# Fitting a minibinder to a potassium channel protein

The target is an inward rectifier potassium channel C-terminal domain-containing protein from Halobacteriovorax sp. DA5, or possibly one domain of it.

Target sequence: MTGIFYAAIITGLAFSKFARPSAKIIFTNNIIIAPFDGVPTLMFRIANSRDTHIIDASVKLAALIPYISKEGHHIRRTCNLNLMNTENPTFLLTWTVMHPIDTESPLYGLTIEEIKEKSISFSTSFTGIDKVLTQTVHTNHIYVAKDLVKARKFKDVLKHDQEDIYQLNLDNFHLIED

Starting minibinder, 67 residues: SVHEILRAVHRGRFRLRQIAPDRMELEVGYDDGTTEVFVERIPAEEIERLSPDELLERVLQEIVANQ

Backbone model:
Amino acid sequence: MTGIFYAAIITGLAFSKFARPSAKIIFTNNIIIAPFDGVPTLMFRIANSRDTHIIDASVKLAALIPYISKEGHHIRRTCNLNLMNTENPTFLLTWTVMHPIDTESPLYGLTIEEIKEKSISFSTSFTGIDKVLTQTVHTNHIYVAKDLVKARKFKDVLKHDQEDIYQLNLDNFHLIED
Amino acid sequence: SVHEILRAVHRGRFRLRQIAPDRMELEVGYDDGTTEVFVERIPAEEIERLSPDELLERVLQEIVANQ
Repeated sequence: MTGIFYAAIITGLAFSKFARPSAKIIFTNNIIIAPFDGVPTLMFRIANSRDTHIIDASVKLAALIPYISKEGHHIRRTCNLNLMNTENPTFLLTWTVMHPIDTESPLYGLTIEEIKEKSISFSTSFTGIDKVLTQTVHTNHIYVAKDLVKARKFKDVLKHDQEDIYQLNLDNFHLIED
Repeated sequence: SVHEILRAVHRGRFRLRQIAPDRMELEVGYDDGTTEVFVERIPAEEIERLSPDELLERVLQEIVANQ
């Protein structure tokens, strides 16, 4: 019984590894604060770097705020951040994740320098289903103080070739514009 | 197939343009030298509001939905 079970598992894993590469989710090097509709907005970008599409994609973002209790316990409080779009039924290429820093935000009223001084970091997680392999994709990423910058926006990965024609330039994925 | 379209897009072998207030055209170039043209209806207000990157994603989503 056990030998047959292990052989089937090993064969299944080896087959998946050679059939097609799994989806690879990449995160921008920076998380930025940029205006969106007049509101300071915390943003990062994710990309699917493989030729597969991901269905039922979901993203979460949390602020990790260092806290010292009056008893001296060092903890990091997890504050979930509201996102403009938490789900993407069909994720193909890129997705800009946005948290508006409005009055409901734990970041409201803080400057970037105050966020860095407080040692606030940002934890994000991505989940989805690789359509080809019918497998769950889970990826986590953390942004720390040095990764947080003020910017106007992320540089578009589409590059104008002619007035109505675009070309993709993924070299720009990590770039920001002031 | 979707994976061939995504491969063409990842390699920069595509052209995206607006051909009407509510119509987007995506032309893809495949590895064998052939091309395919997709025309998708996207509400005009979305085309005006979305960044180029978001618009490409939105057009691809519409193409996949119609497969």

The site spans target strands and loops, chiefly Arg45 to His53, Asn88 to Thr94, and Lys155 to Leu168. Every structure and effect described here is computed, not measured. Each round makes replacements in the best binder so far, called the reference.

## Round 1: isoleucine in place of Phe14, valine in place of Arg17

Both positions lie in the binder's first strand. The starting design cannot be placed reliably on the target, so their contacts are unknown. If we swap in this variant, is the binder predicted to hold on any differently?

Not really; it fares about the same, and the reference stays. Its placement is still uncertain, leaving no contacts to interpret.

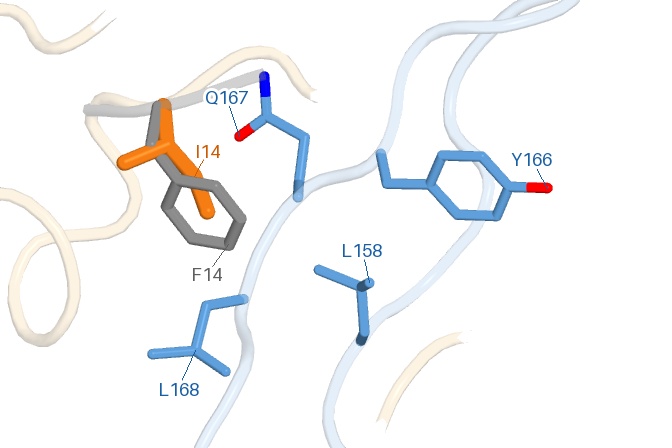
Isoleucine (orange) in place of Phe14 (gray), with target Leu158, Tyr166 and Leu168 in blue. Throughout, dashed lines are the polar contacts of just the one model drawn; some don't hold up in repeat predictions, and the text doesn't count them.

## Round 2: valine in place of Leu6, glutamate in place of Asp53

These replacements shorten a hydrophobic side chain in the binder's first helix and lengthen an acid in its third, both without known partners. Is the variant predicted to improve on the reference?

No, it is a step backward and is dropped. Neither design docks convincingly, so contacts cannot say why.

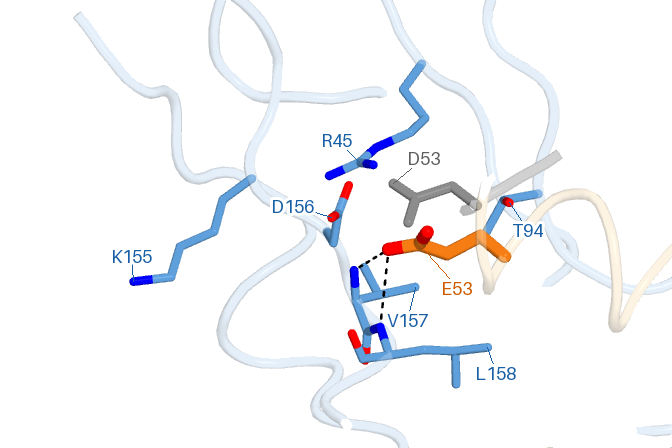
Glutamate in place of Asp53, with target Arg45, Asp156 and Val157.

## Round 3: tyrosine in place of His3, isoleucine in place of Val9, proline in place of Gly29

The first two positions are in the first helix and the last is in the second strand, all with unknown contacts. Should we expect these replacements to boost binding?

Yes, a large boost is predicted, and all three enter the new reference. The binder now has a well-defined placement. Its Tyr3 rests against target Asp51, its Ile9 grazes target Leu93 and Leu168, and its Pro29 makes no consistent contact. Added bulk and a stiffer backbone may help settle the binder, but no single replacement can be credited.

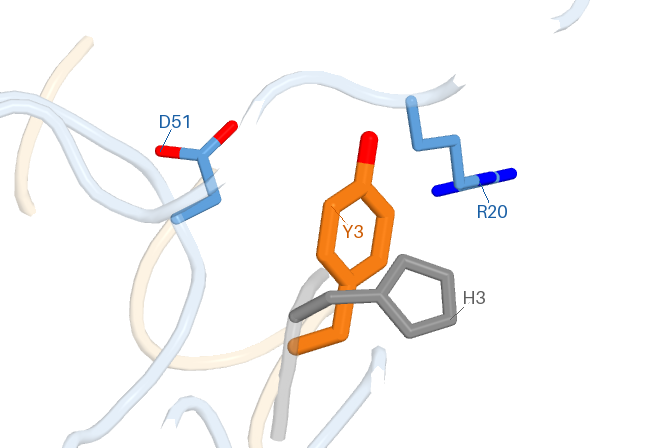
Tyrosine in place of His3, with target Arg20 and Asp51.

## Round 4: leucine in place of Ile9, histidine in place of Gly12, tryptophan in place of Leu56

Binder Ile9 grazes target Leu93 and Leu168, while binder Gly12, in a loop, skims target Tyr166 to Leu168. Third-helix Leu56 lies against target Leu93 and Leu158. What do these replacements do to predicted affinity?

They lower it sharply and are discarded. Tryptophan keeps both partners, but binder Leu6 loses target Asp51, Thr52 and Leu93. Bulkier or differently branched side chains may displace the first helix.

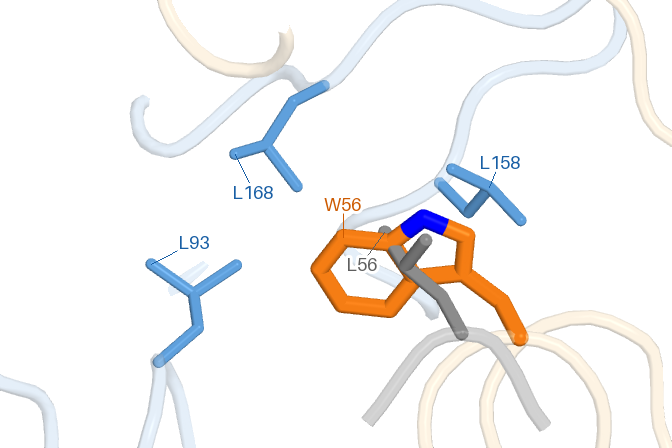
Tryptophan in place of Leu56, with target Leu93, Leu158 and Leu168.

## Round 5: leucine in place of Ile9, histidine in place of Asp53, aspartate in place of Glu57

Binder Ile9 makes only light contact. Binder Asp53 forms a salt bridge with target Arg45 and hydrogen-bonds to the target backbone at Val157 and Leu158. Third-helix Glu57 bonds to that backbone from Leu92 to Thr94. With this variant swapped in, does the modelled hold change?

Yes, it weakens greatly, and the reference stands. Histidine bonds to target Thr94 but forfeits the salt bridge and backbone bonds. Aspartate, a carbon shorter than glutamate, barely reaches the target loop. Either loss could contribute.

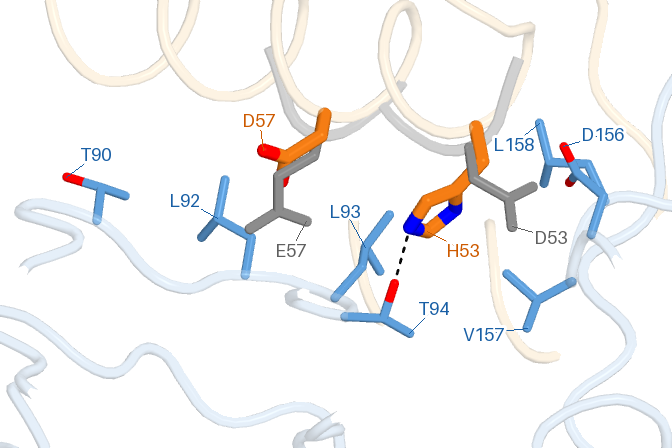
Histidine in place of Asp53 and aspartate in place of Glu57, with target Leu92, Leu93, Thr94 and Leu158.

## Round 6: phenylalanine in place of Ile9, lysine in place of Asp53

Binder Ile9 brushes target Leu93 and Leu168, and binder Asp53 pairs with target Arg45. Is this variant a predicted improvement on the reference?

No, it is a large step backward and is set aside. Phenylalanine presses against target Leu168, but lysine trades the acid's contacts for target Thr94. A positive charge probably suits the neighbourhood of target Arg45 poorly, and it cannot accept hydrogen bonds as aspartate does.

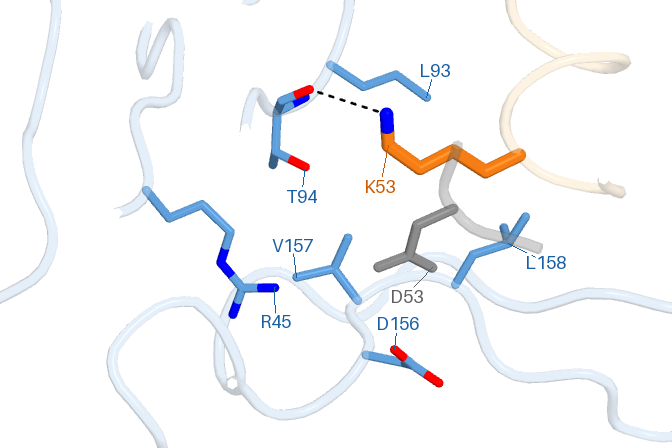
Lysine in place of Asp53, with target Arg45, Thr94 and Asp156.

## Round 7: tryptophan in place of Phe14, leucine in place of Arg15, methionine in place of Glu57

Binder Phe14 sits against target Leu158 and Tyr166, pairing backbones with the latter. Its strand neighbour Arg15 contacts target Asp164 and Ile165, and binder Glu57 bonds to the target's Leu92 loop. Should we expect a boost in binding?

No, expect a steep decline; the reference remains. The variant has no reliable placement. Methionine cannot reproduce glutamate's hydrogen bonds, a plausible cause, though the strand replacements may also matter.

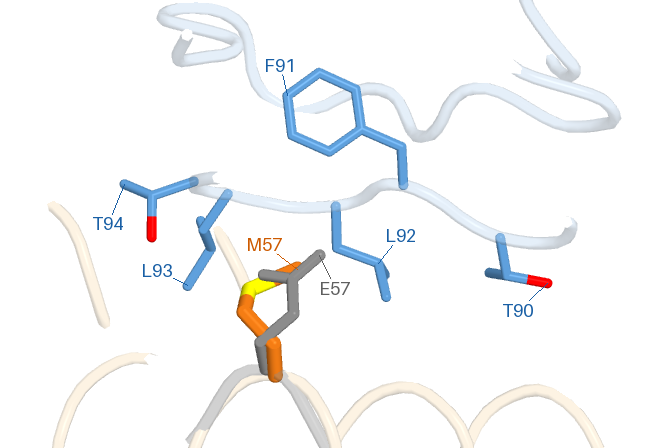
Methionine in place of Glu57, laid onto the earlier design's pose, with target Leu92, Leu93 and Thr94.

## Round 8: phenylalanine in place of Tyr3, glutamate in place of Arg13, leucine in place of Val64

Binder Tyr3 touches target Asp51, binder loop residue Arg13 forms a salt bridge with target Asp161, and third-helix Val64 meets target Thr90. What happens to computed affinity?

It falls a long way, so nothing is kept. Phenylalanine and leucine retain their predecessors' partners, but the salt bridge disappears, along with some contacts from the helices. Glutamate may be repelled by target Asp161.

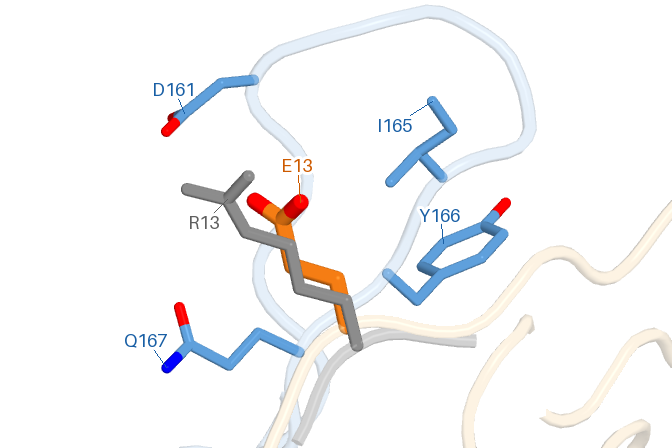
Glutamate in place of Arg13, with target Asp161 and Ile165.

## Round 9: alanine in place of Tyr3, glycine in place of Phe14, lysine in place of Arg17

Binder Tyr3 meets target Asp51, binder Phe14 meets target Leu158 and Tyr166, and binder Arg17 meets target Asp164. If we swap these out, does the predicted hold differ?

Yes, the modelled binder loses much of its hold, and the reference stays. Glycine gives up the ring's packing and the backbone bond, while neighbouring Arg13 loses its salt bridge. A more flexible strand may pair less well with the target.

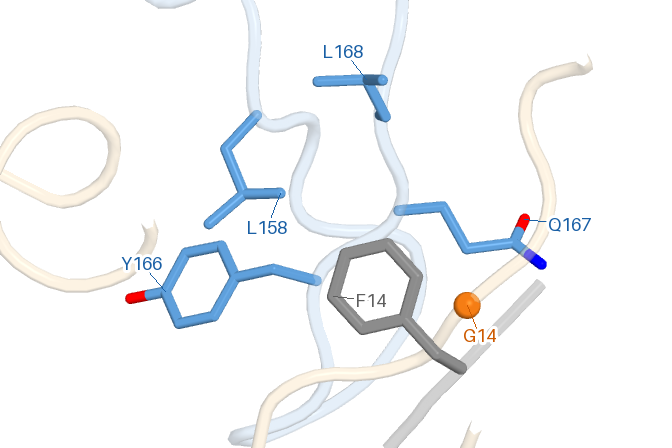
Glycine in place of Phe14, with target Leu158, Tyr166 and Gln167.

## Round 10: tryptophan in place of His10, isoleucine in place of Arg13

Binder His10, in the first helix, hydrogen-bonds to target Asp51 and touches target Leu168. Binder Arg13 engages target Asp161 and Ile165. Is an improvement on the reference predicted?

No, this is a large step backward and is dropped. Tryptophan bonds to the backbone of target Arg50 and reaches more target leucines, but isoleucine cannot form a salt bridge. Binder Leu6, Leu60 and Gln61 also lose packing, so the losses apparently outweigh the gains.

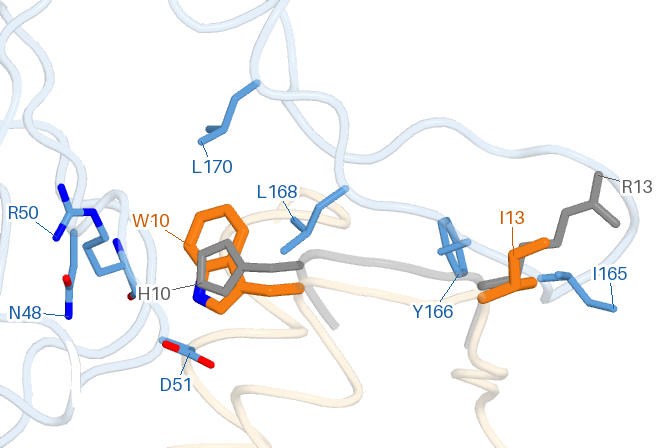
Tryptophan in place of His10 and isoleucine in place of Arg13, with target Arg50, Asp51, Ile165 and Leu168.

## Round 11: tyrosine in place of Arg7, tyrosine in place of Arg15

Binder Arg7, in the first helix, lies against target Asp51, and binder Arg15 against target Asp164 and Ile165. Should we expect the tyrosines to boost binding?

No, expect a large decline; neither is kept. Binder Tyr7 retains its partner, but binder Tyr15 loses target Asp164 and binder Phe14 loses target Leu158. Removing positive charge near target acids may be costly, although binder Arg11 and Arg17 gain salt bridges, so the contacts explain this only partly.

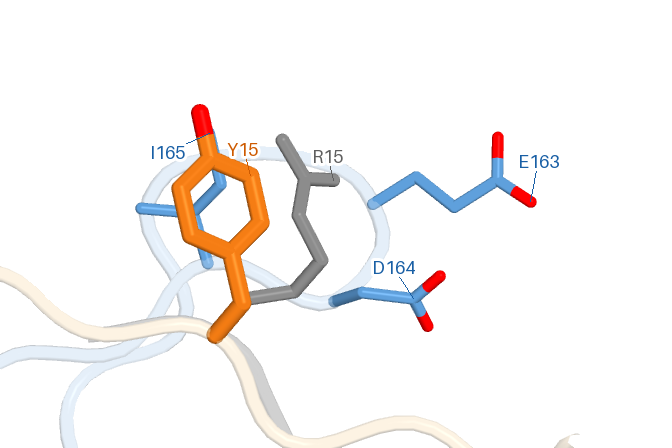
Tyrosine in place of Arg15, with target Glu163, Asp164 and Ile165.

## Round 12: histidine in place of Arg7, histidine in place of Ser51, glutamine in place of Val64

Binder Arg7 contacts target Asp51, binder loop residue Ser51 skims target Asp156, and binder Val64 meets target Thr90. What do these replacements do to predicted affinity?

They lower it greatly, leaving the reference unchanged. Binder His7 gains a hydrogen bond to target Asp51. Glutamine now touches target His53, while binder Val2 loses that contact and binder Leu6 loses target Thr52, suggesting a disturbed first helix.

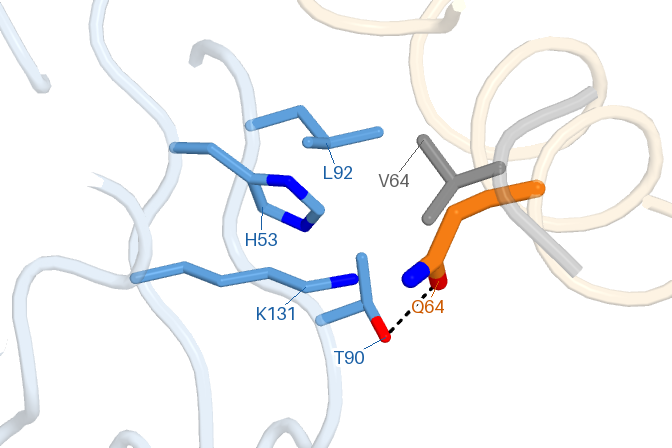
Glutamine in place of Val64, with target His53, Thr90 and Leu92.

## Round 13: tryptophan in place of Leu6, tryptophan in place of Glu57

Binder Leu6 nestles among target Asp51, Thr52, His53, Leu92 and Leu93. Binder Glu57 bonds to the backbone of the target's Leu92 loop. With tryptophans swapped in, is the binder expected to hold on differently?

Yes, its predicted hold is far weaker, and the variant is discarded. No dependable placement survives. The large rings may crowd the interface, and glutamate's hydrogen-bond acceptors are gone.

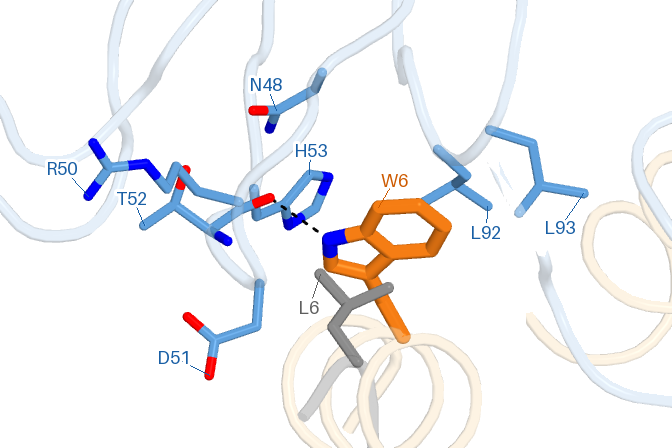
Tryptophan in place of Leu6, with target Asp51, Thr52, His53 and Leu92.

## Round 14: phenylalanine in place of Leu6, aspartate in place of Leu60

Binder Leu6 and third-helix Leu60 both lean on target Leu92 and Leu93. Is this variant predicted to improve on the reference?

No, it is a large step backward and is not kept. Its placement is unresolved. Phenylalanine may be too bulky, and burying aspartate against leucines would probably strip away its water without supplying a partner.

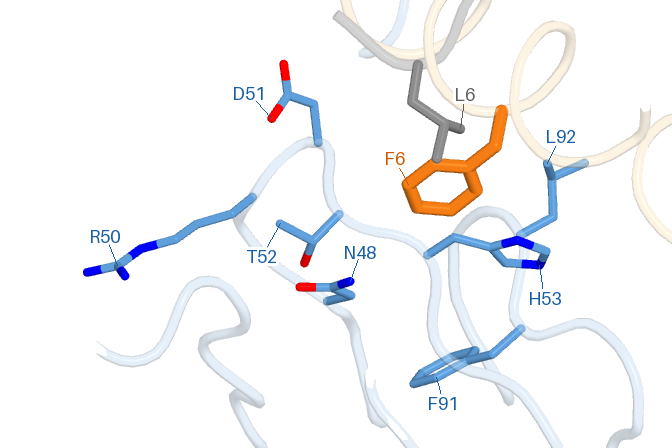
Phenylalanine in place of Leu6, with target Asp51, His53 and Leu92.

## Round 15: arginine in place of His10, phenylalanine in place of Leu56

Binder His10 bonds to target Asp51 and touches target Leu168, while binder Leu56 contacts target Leu93 and Leu158. Should we expect these replacements to boost binding?

Yes, a boost is predicted, and both enter the new reference. Arginine forms a salt bridge with target Asp51 and hydrogen-bonds to the target backbone at Asn48, Arg50 and Leu92. Phenylalanine keeps leucine's partners and adds target Leu168. Better charge pairing and fuller hydrophobic packing may both help, despite some packing lost by binder Leu6 and Leu60; their shares cannot be separated.

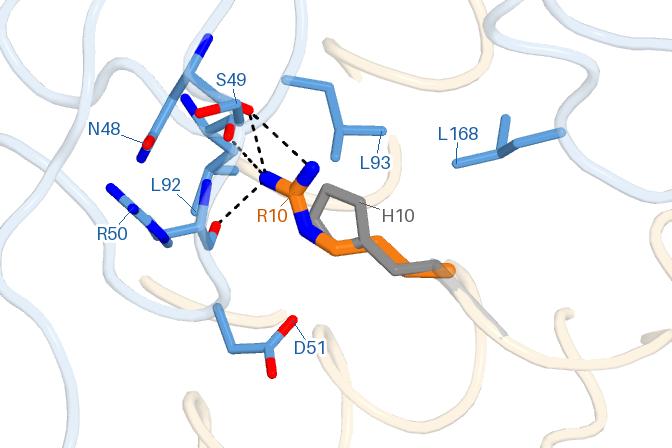
Arginine in place of His10, with target Asn48, Arg50, Asp51 and Leu92.

## Round 16: phenylalanine in place of Tyr3, glutamate in place of Asp53, leucine in place of Val64

Binder Tyr3 now touches target Arg20 and Asp51, binder Asp53 pairs with target Arg45, and binder Val64 meets target Leu92. What do these replacements do to computed affinity?

They lower it sharply and are dropped. Glutamate keeps the backbone bonds but loses the salt bridge, while staying near the like charge of target Asp156. Phenylalanine loses target Arg20. The acid's length may matter, though the other two replacements also accompany the decline in round 8.

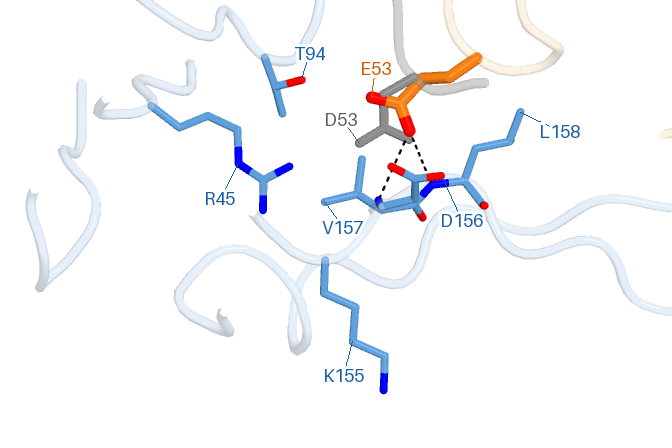
Glutamate in place of Asp53, with target Arg45, Asp156, Val157 and Leu158.

## What this target wants from a binder

The best design overall comes from round 15 and is predicted to bind far better than the start. It carries forward Tyr3, Ile9, Arg10, Pro29 and Phe56.

Final sequence: SVYEILRAIRRGRFRLRQIAPDRMELEVPYDDGTTEVFVERIPAEEIERLSPDELFERVLQEIVANQ

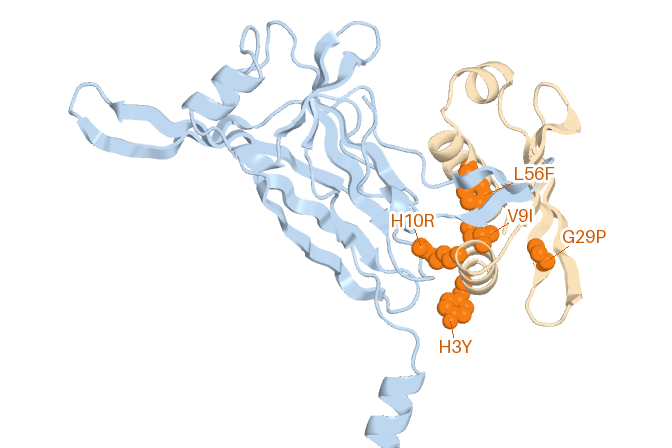
The final complex, with the target pale blue, the binder pale orange, and side chains that differ from the start as orange spheres.

Because replacements always come in groups, preferences at single positions are inferences. The predictions favor hydrophobic side chains at binder Leu6, Ile9, Phe56 and Leu60, covering target Leu92, Leu93, Leu158 and Leu168. They also favor aromatic rings at binder Tyr3 and Phe14, with binder Phe14 and Leu16 pairing backbones with target Tyr166 and Asp164.

Around this core, they favor arginines at binder positions 7, 10, 13 and 15, facing target Asp51, Asp161 and Asp164. They prefer a short acid at binder position 53, for target Arg45, and a longer one at 57, to reach the target backbone from Leu92 to Thr94.

The predictions argue against large rings at binder position 6, glycine at 14, charge at 60, and removing, reversing or resizing the matched charged side chains.